The target is a bacterial type II toxin-antitoxin system RelE/ParE family toxin.

Target sequence: MKLEISDIAKENLKKFNKKDYTKIKEKLIYLCDNYEIIKDSKNITSLVNFSNFYRYRISSDIRAVFQIKDDKITILILKIGHRKDIYK

Starting nanobody binder: QLQLVESGGGLVQPGGSLRLSCEASGFTFEFSSMGWYRQAPGKQRELVAYISYNDDTNYADSVKGRFTISRDNAKNTVYLQMNSLRPEDTAIYYCAKLFKPGGTLAASYWGKGTPVTVSS

The two are predicted to dock like this:
């Protein structure tokens, strides 16, 4: 899968310390490199009745919201944040 | 839409230096591992060097100490500094976008290549 990061998610990334940023980066790359293997795992949850929107568990407290774009080969990261803040 | 454009190849004498550049577009460059491969006439394409998304580097034994891979995420560019060039370094040099499906390093996209000739 191809990885794209939204302007909102880029701004979210700036707010994390170096350790969390490194973990986020690693997990997003892993998601895209291995999506077909992990798409049905407990770390990926469908979030809404809209098709193609998902939540990805990066760590115990960090989540990403992503969309699969219409080309079916691109993962767009929409937002990244702490569990309590991800839907705000 | 995804593009890798190599430049900086040419003719150079033994002992000389060249710096290859590869400009990337159409993907999130800073989250991608990048590599340089080369292919001499009649030989298989071989990995020369790669640099991970975390700036970790790896080199083929034949180029260690002479070649340096680097990246500039602000310019979406990966470089190969080639010093102490030898005739056996003569090849077409290819930039590649790398990934690790199932933990094994592989190329997902290739540039068109830039030729390097090391000769008197």
């Amino acid at each position: 899968m191809k990885l794209e990061i939204s302007d909102i998610a880029k701004e979210n990334l700036k707010k994390f310390n170096k350790k969390d940023y490194t973990k986020i980066k690693e997990k997003l790359i892993y998601l895209c490199d291995n999506y077909e293997i992990i798409k049905d795992s407990k770390n990926i949850t469908s979030l809404v009745n809209f098709s193609n929107f998902y939540r990805y568990r990066i760590s115990s407290d960090i989540r990403a919201v992503f969309q699969i774009k219409d080309d079916k080969i691109t993962i767009l990261i929409l937002k990244i944040g702490h569990r309590k803040d991800i839907y705000k | 839409q995804l593009q890798l454009v190599e430049s900086g190849g040419g003719l150079v004498q033994p002992g000389g230096s060249l710096r290859l550049s590869c400009e990337a577009s159409g993907f999130t460059f800073e989250f991608s591992s990048m590599g340089w491969y080369r292919q001499a006439p009649g030989k298989q394409r071989e990995l020369v060097a790669y640099i991970s998304y975390n700036d970790d580097t790896n080199y083929a034994d034949s180029v260690k100490g002479r070649f340096t891979i680097s990246r500039d995420n602000a310019k979406n560019t990966v470089y190969l500094q080639m010093n102490s060039l030898r005739p056996e370094d003569t090849a077409i040099y290819y930039c590649a976008k790398l990934f690790k499906p199932g933990g094994t390093l592989a190329a997902s996209y290739w540039g068109k290549g830039t030729p390097v000739t090391v000769s008197s």

All structures and outcomes here are computed predictions, untested by experiment.

Q: Binder F31, in CDR1, rests against target L3, I5, K25 and I29, while binder N54, in CDR2, grazes target K25. Is F31Y with N54E neutral for predicted binding?

A: No, it is predicted to be highly detrimental. No reliable pose emerges, so the starting binder remains the working design. A hydroxyl may suit that greasy patch poorly, but either swap could be responsible.

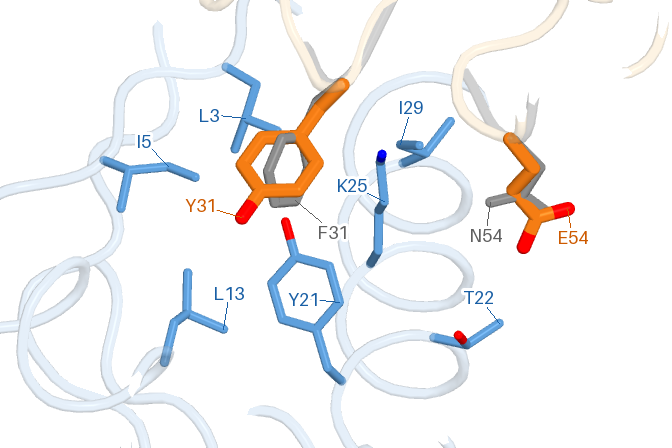
F31Y and N54E on the earlier pose near target L3, I5, K25 and I29, with old side chains gray, new ones orange and target residues blue. In every panel, a dashed line is a polar contact in that particular model; the text counts only contacts that most of the models share.

Q: Binder Y53 (CDR2) lies against target K25 and I29, and binder G102 (CDR3) has a backbone hydrogen bond to target N34. How would modelled binding shift with Y53M and G102H?

A: It would be expected to weaken greatly. The binder cannot be placed with confidence, perhaps because it loses aromatic packing or becomes crowded at 102.

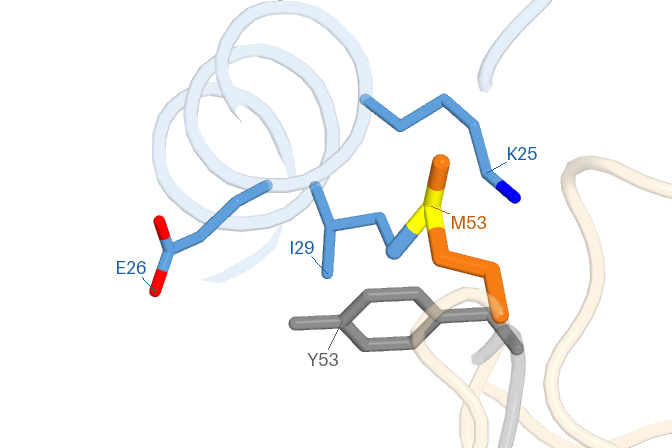
Y53M beside target K25, E26 and I29.

Q: Binder E30 (CDR1) hydrogen-bonds to target Y21 and has a backbone hydrogen bond to target K25. Which direction does predicted affinity move with E30D?

A: Upward, and the swap enters the working design. The shorter acid keeps the K25 bond but loses the one to Y21, so the contacts do not explain the gain.

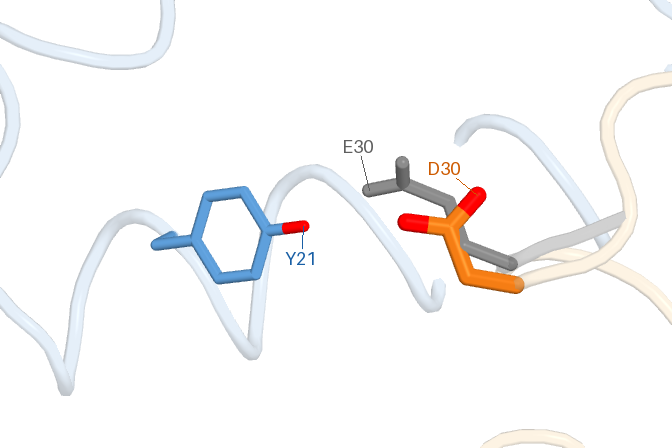
E30D beside target Y21.

Q: Binder G26 (CDR1), D30 and G102 have backbone hydrogen bonds to target K2, K25 and N34 respectively, and binder F99 (CDR3) skims target D33. Are G26E, D30W, F99R and G102I together neutral for modelled binding?

A: No, they are predicted to do severe harm, leaving no dependable pose. Added bulk at backbone contact points is one possible cause.

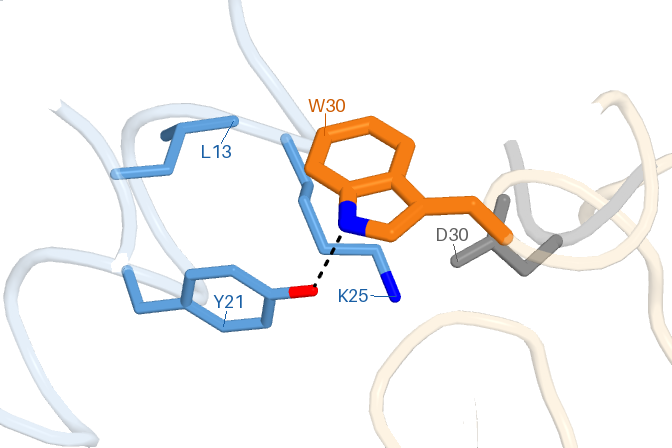
D30W near target L13, Y21 and K25.

Q: Binder K100 (CDR3) has a backbone hydrogen bond to target D33. How would predicted binding shift with K100V?

A: It would be expected to weaken sharply, with no convincing complex. Branched valine may distort the loop, and it removes a positive charge near an acidic target residue.

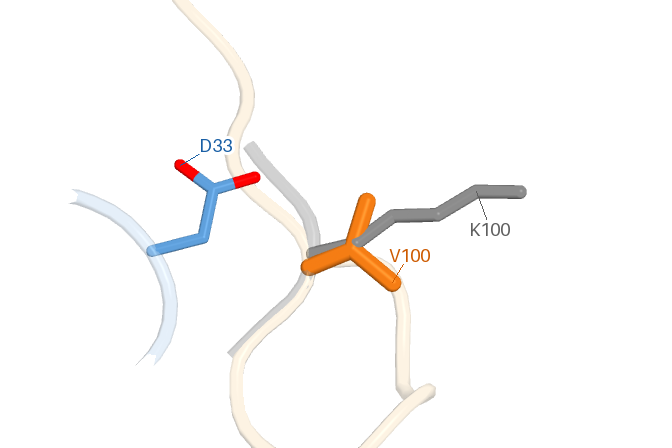
K100V beside target D33.

Q: Binder F31 and Y53 both lean on target K25 and I29, binder K100 bonds to target D33, and binder P101 (CDR3) brushes target D33 and N34. Which direction does computed affinity move with F31K, Y53M, K100Y and P101R?

A: Steeply downward, and the pose becomes uncertain. Placing lysine in the hydrophobic site of F31 is plausibly costly, though this round cannot separate the swaps.

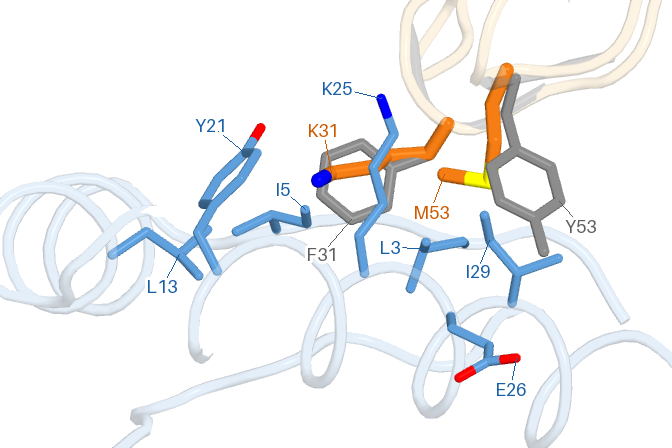
F31K and Y53M on the earlier pose near target L3, I5, K25 and I29.

Q: Binder P101 makes only glancing contact with target D33 and N34. Is P101N neutral for predicted binding?

A: No, the prediction is far worse, with no trustworthy pose. Such faint contacts do not explain the loss, though the position may prefer a nonpolar side chain.

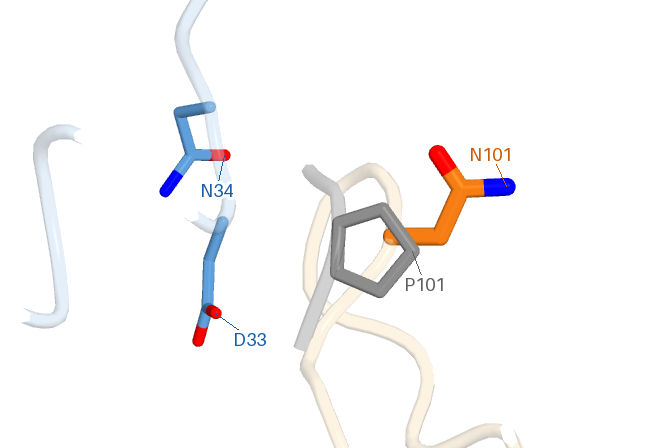
P101N on the earlier pose near target D33 and N34.

Q: Binder G103 (CDR3), like P101, just reaches target N34. How would modelled binding shift with P101A and G103D?

A: It would be expected to fall greatly. No credible placement appears, possibly because replacing both a proline and a glycine reshapes the loop.

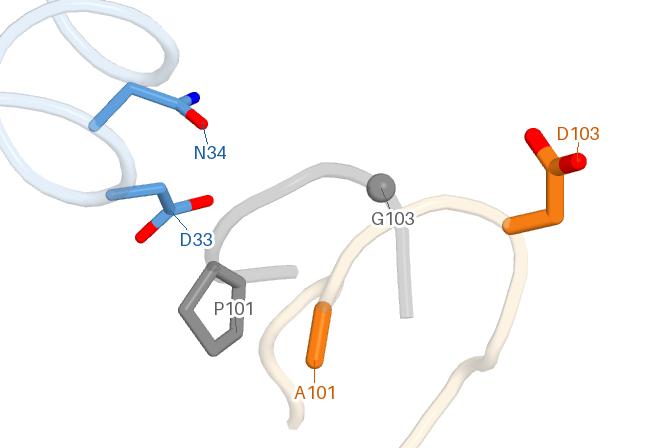
P101A and G103D near target D33 and N34.

Q: Binder S33 (CDR1), D56 (CDR2) and S108 (CDR3) lack lasting target contacts, and binder F99 grazes target D33. Which direction does predicted affinity move with S33H, D56S, F99Y and S108D?

A: Upward, and all four join the working design. In a shifted pose, binder Y99 lies against target M1 and K2, and binder D108 forms a salt bridge with that K2. Binder H33 brushes target I29 and D33, while binder S56 stays clear.

Binder T28 (CDR1) regains packing with target I5, binder D30 bonds to target Y21, and binder F31 reaches target L13, while backbone bonds involving target L3 and K25 disappear. Packing and charge pairing at the start of the target chain probably help, but no swap is isolated.

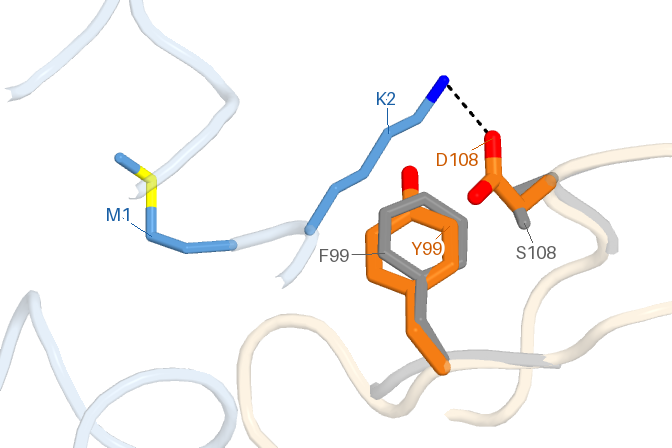
F99Y and S108D by target M1 and K2, with the old binder laid onto the new pose.

Q: Binder T28 sits against target I5, and binder Y99 against target M1 and K2. Is T28V with Y99L neutral for computed binding?

A: No, it is predicted to be detrimental. V28 still meets I5, but L99 keeps only K2, suggesting that a broad ring spans the two target residues better. Losing the threonine hydroxyl could also matter.

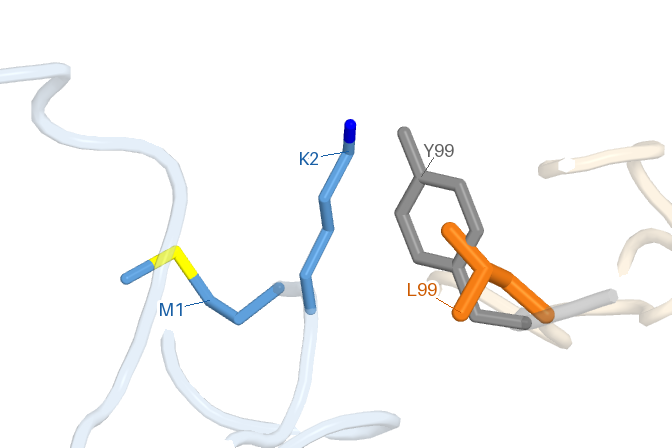
Y99L beside target M1 and K2.

Q: Binder Y99 covers target M1 and K2, and binder G102 now bonds backbone to backbone with target D33. How would predicted binding shift with Y99K and G102P?

A: It would be expected to weaken drastically, with no reliable pose. Lysine may repel target K2, and proline restricts the backbone and cannot donate a hydrogen bond.

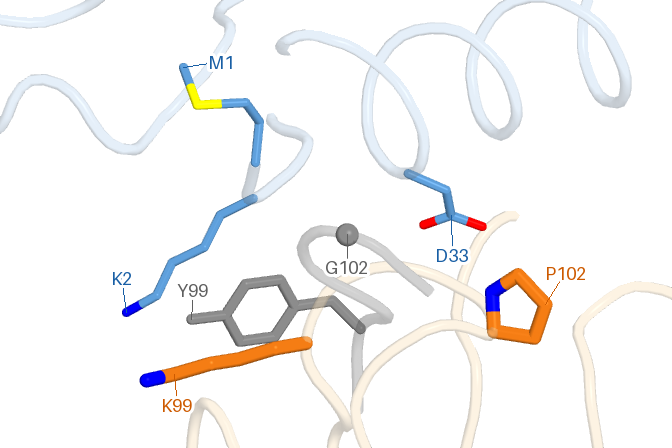
Y99K and G102P on the earlier pose near target M1, K2 and D33.

Q: Binder T28 touches target I5, binder Y99 and D108 hold target K2, and binder P101 skims target M1 and D33. Which direction does modelled affinity move with T28S, Y99T, P101Y and D108Q?

A: Far downward. The pose shifts, and binder S28 hydrogen-bonds to the backbone of target L3 and I5, T99 to target D33, and Q108 to the backbone of target M1. Binder Y101 meets target N34 and I37. These contacts apparently cannot offset losing the salt bridge, the bond to target Y21 and the packing of F31 against target I5 and L13.

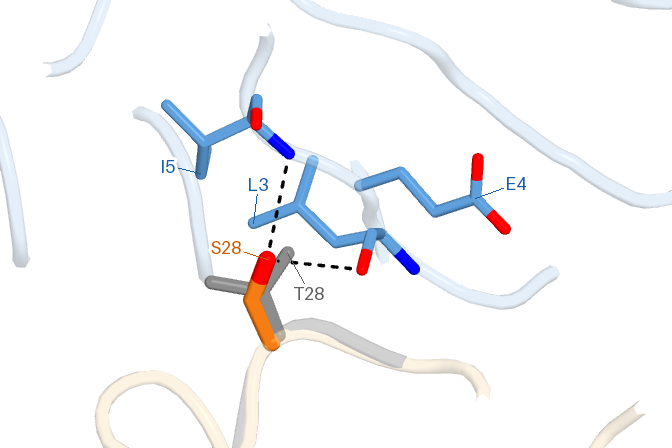
T28S by target L3, E4 and I5, with the old binder laid onto the new pose.

Q: Binder D55 (CDR2) has no persistent target contact, while binder G102 pairs with the backbone of target D33. Is D55G with G102N neutral for predicted binding?

A: No, it is predicted to be beneficial, and both swaps are kept. N102 trades the backbone bond for packing against target E36, and G55 remains out of contact. The new packing may help, as might an indirect effect of removing the acid.

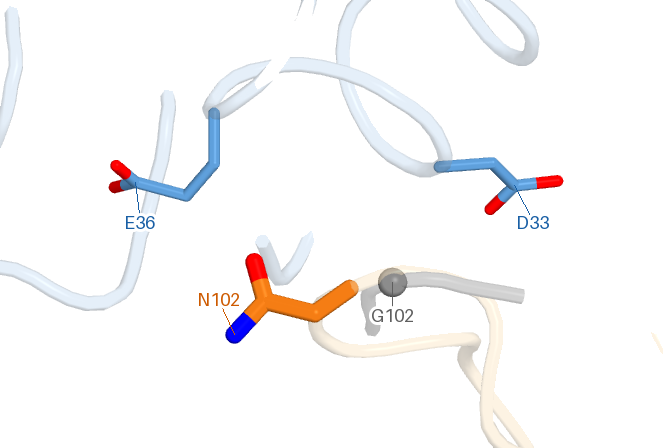
G102N near target D33 and E36.

Q: Binder P101 now only grazes target M1, and binder A107 (CDR3) has no stable contact. How would computed binding shift with P101L and A107P?

A: It would be expected to weaken greatly, leaving the pose unresolved. Proline at 107 may bend the loop unfavorably, although neither swap is tested alone.

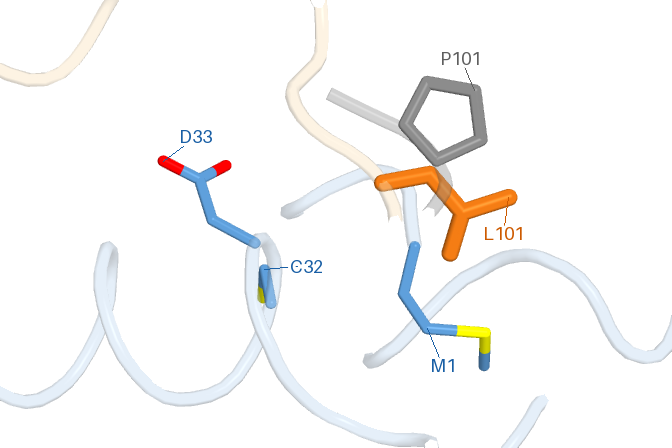
P101L on the earlier pose near target M1, C32 and D33.

Q: Binder D30 now hydrogen-bonds to target Y21 and forms a salt bridge with target K25, while binder P101 brushes target M1. Which direction does predicted affinity move with D30Q and P101A?

A: Sharply downward, with no convincing pose. Uncharged glutamine cannot keep the salt bridge, a plausible cost, but alanine at 101 may contribute too.

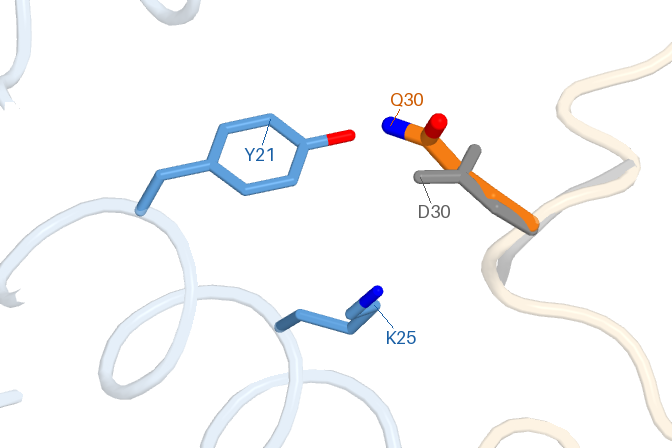
D30Q on the earlier pose near target Y21 and K25.

Q: Binder D30 engages target Y21 and K25, H33 hydrogen-bonds to target D33, N102 rests on target E36, and T104 (CDR3) has no regular partner. Are D30E, H33S, N102L and T104I together neutral for modelled binding?

A: No, they are predicted to be very damaging. E30 bonds to target Y21 and K25 without the salt bridge, while S33 and I104 make no lasting contact. L102 meets target I37 and the backbone of target D33. Binder F31 loses target I29, and binder K100 exchanges packing against target D33 for a backbone bond. The lost side-chain interactions probably outweigh the gains.

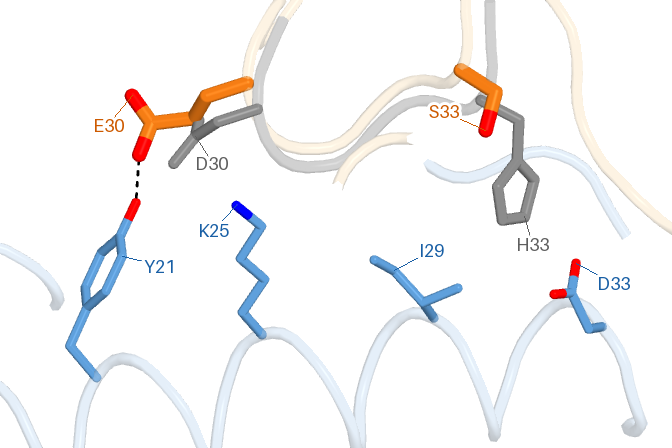
D30E and H33S near target Y21, K25, I29 and D33.

Q: Binder P101 still only skims target M1, and binder A106 (CDR3) has no consistent contact. How would predicted binding shift with P101L and A106R?

A: It would be expected to strengthen, and both swaps are kept. L101 nestles against target M1 and I73, binder K100 gains a backbone-to-backbone bond with that M1, and R106 stays clear. Hydrophobic packing by leucine is a likely reason, though arginine may help indirectly. The earlier loss with P101L therefore seems to depend on its partner swap.

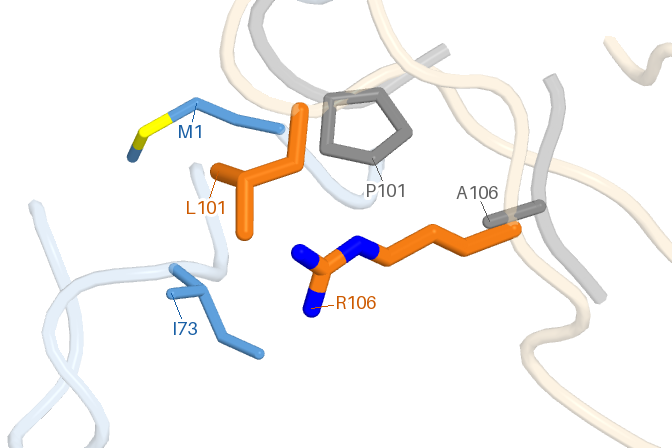
P101L and A106R, shown with target M1 and I73.

The best design overall, predicted to bind far better than the start, carries E30D, S33H, D55G, D56S, F99Y, P101L, G102N, A106R and S108D: QLQLVESGGGLVQPGGSLRLSCEASGFTFDFSHMGWYRQAPGKQRELVAYISYNGSTNYADSVKGRFTISRDNAKNTVYLQMNSLRPEDTAIYYCAKLYKLNGTLRADYWGKGTPVTVSS

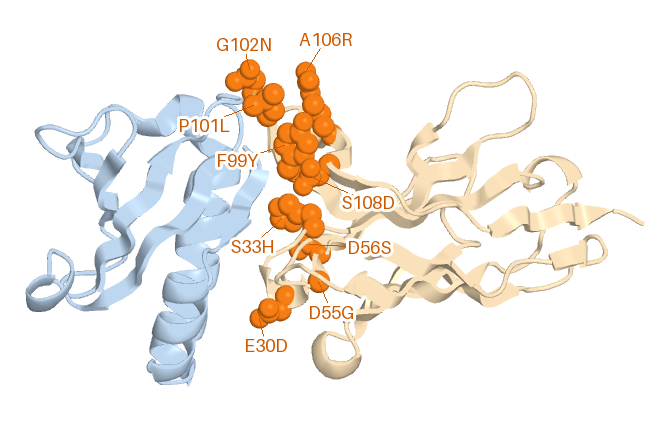
The whole final complex, with the target pale blue, the binder pale orange and side chains that differ from the start as orange spheres.

For this target, the predictions favor hydrophobic packing flanked by acids that pair with lysines. Binder F31 covers target L3, I5, L13, Y21, K25 and I29, supported by binder T28 on target I5 and aromatic binder Y53 on target K25, E26 and I29. Aspartate suits binder position 30, facing target Y21 and K25, and position 108, facing target K2. Binder H33 supplies a hydrogen bond to target D33.

In CDR3, they favor tyrosine at 99 over target M1 and K2, lysine at 100 beside target D33, and leucine at 101 against target M1 and I73. They disfavor valine at 100 and asparagine at 101. With less certainty, since these swaps come in combinations, they also argue against added polarity at 31, losing the rings at 53 or 99, removing the charge at 30 or 108, and placing proline at 102 or 107.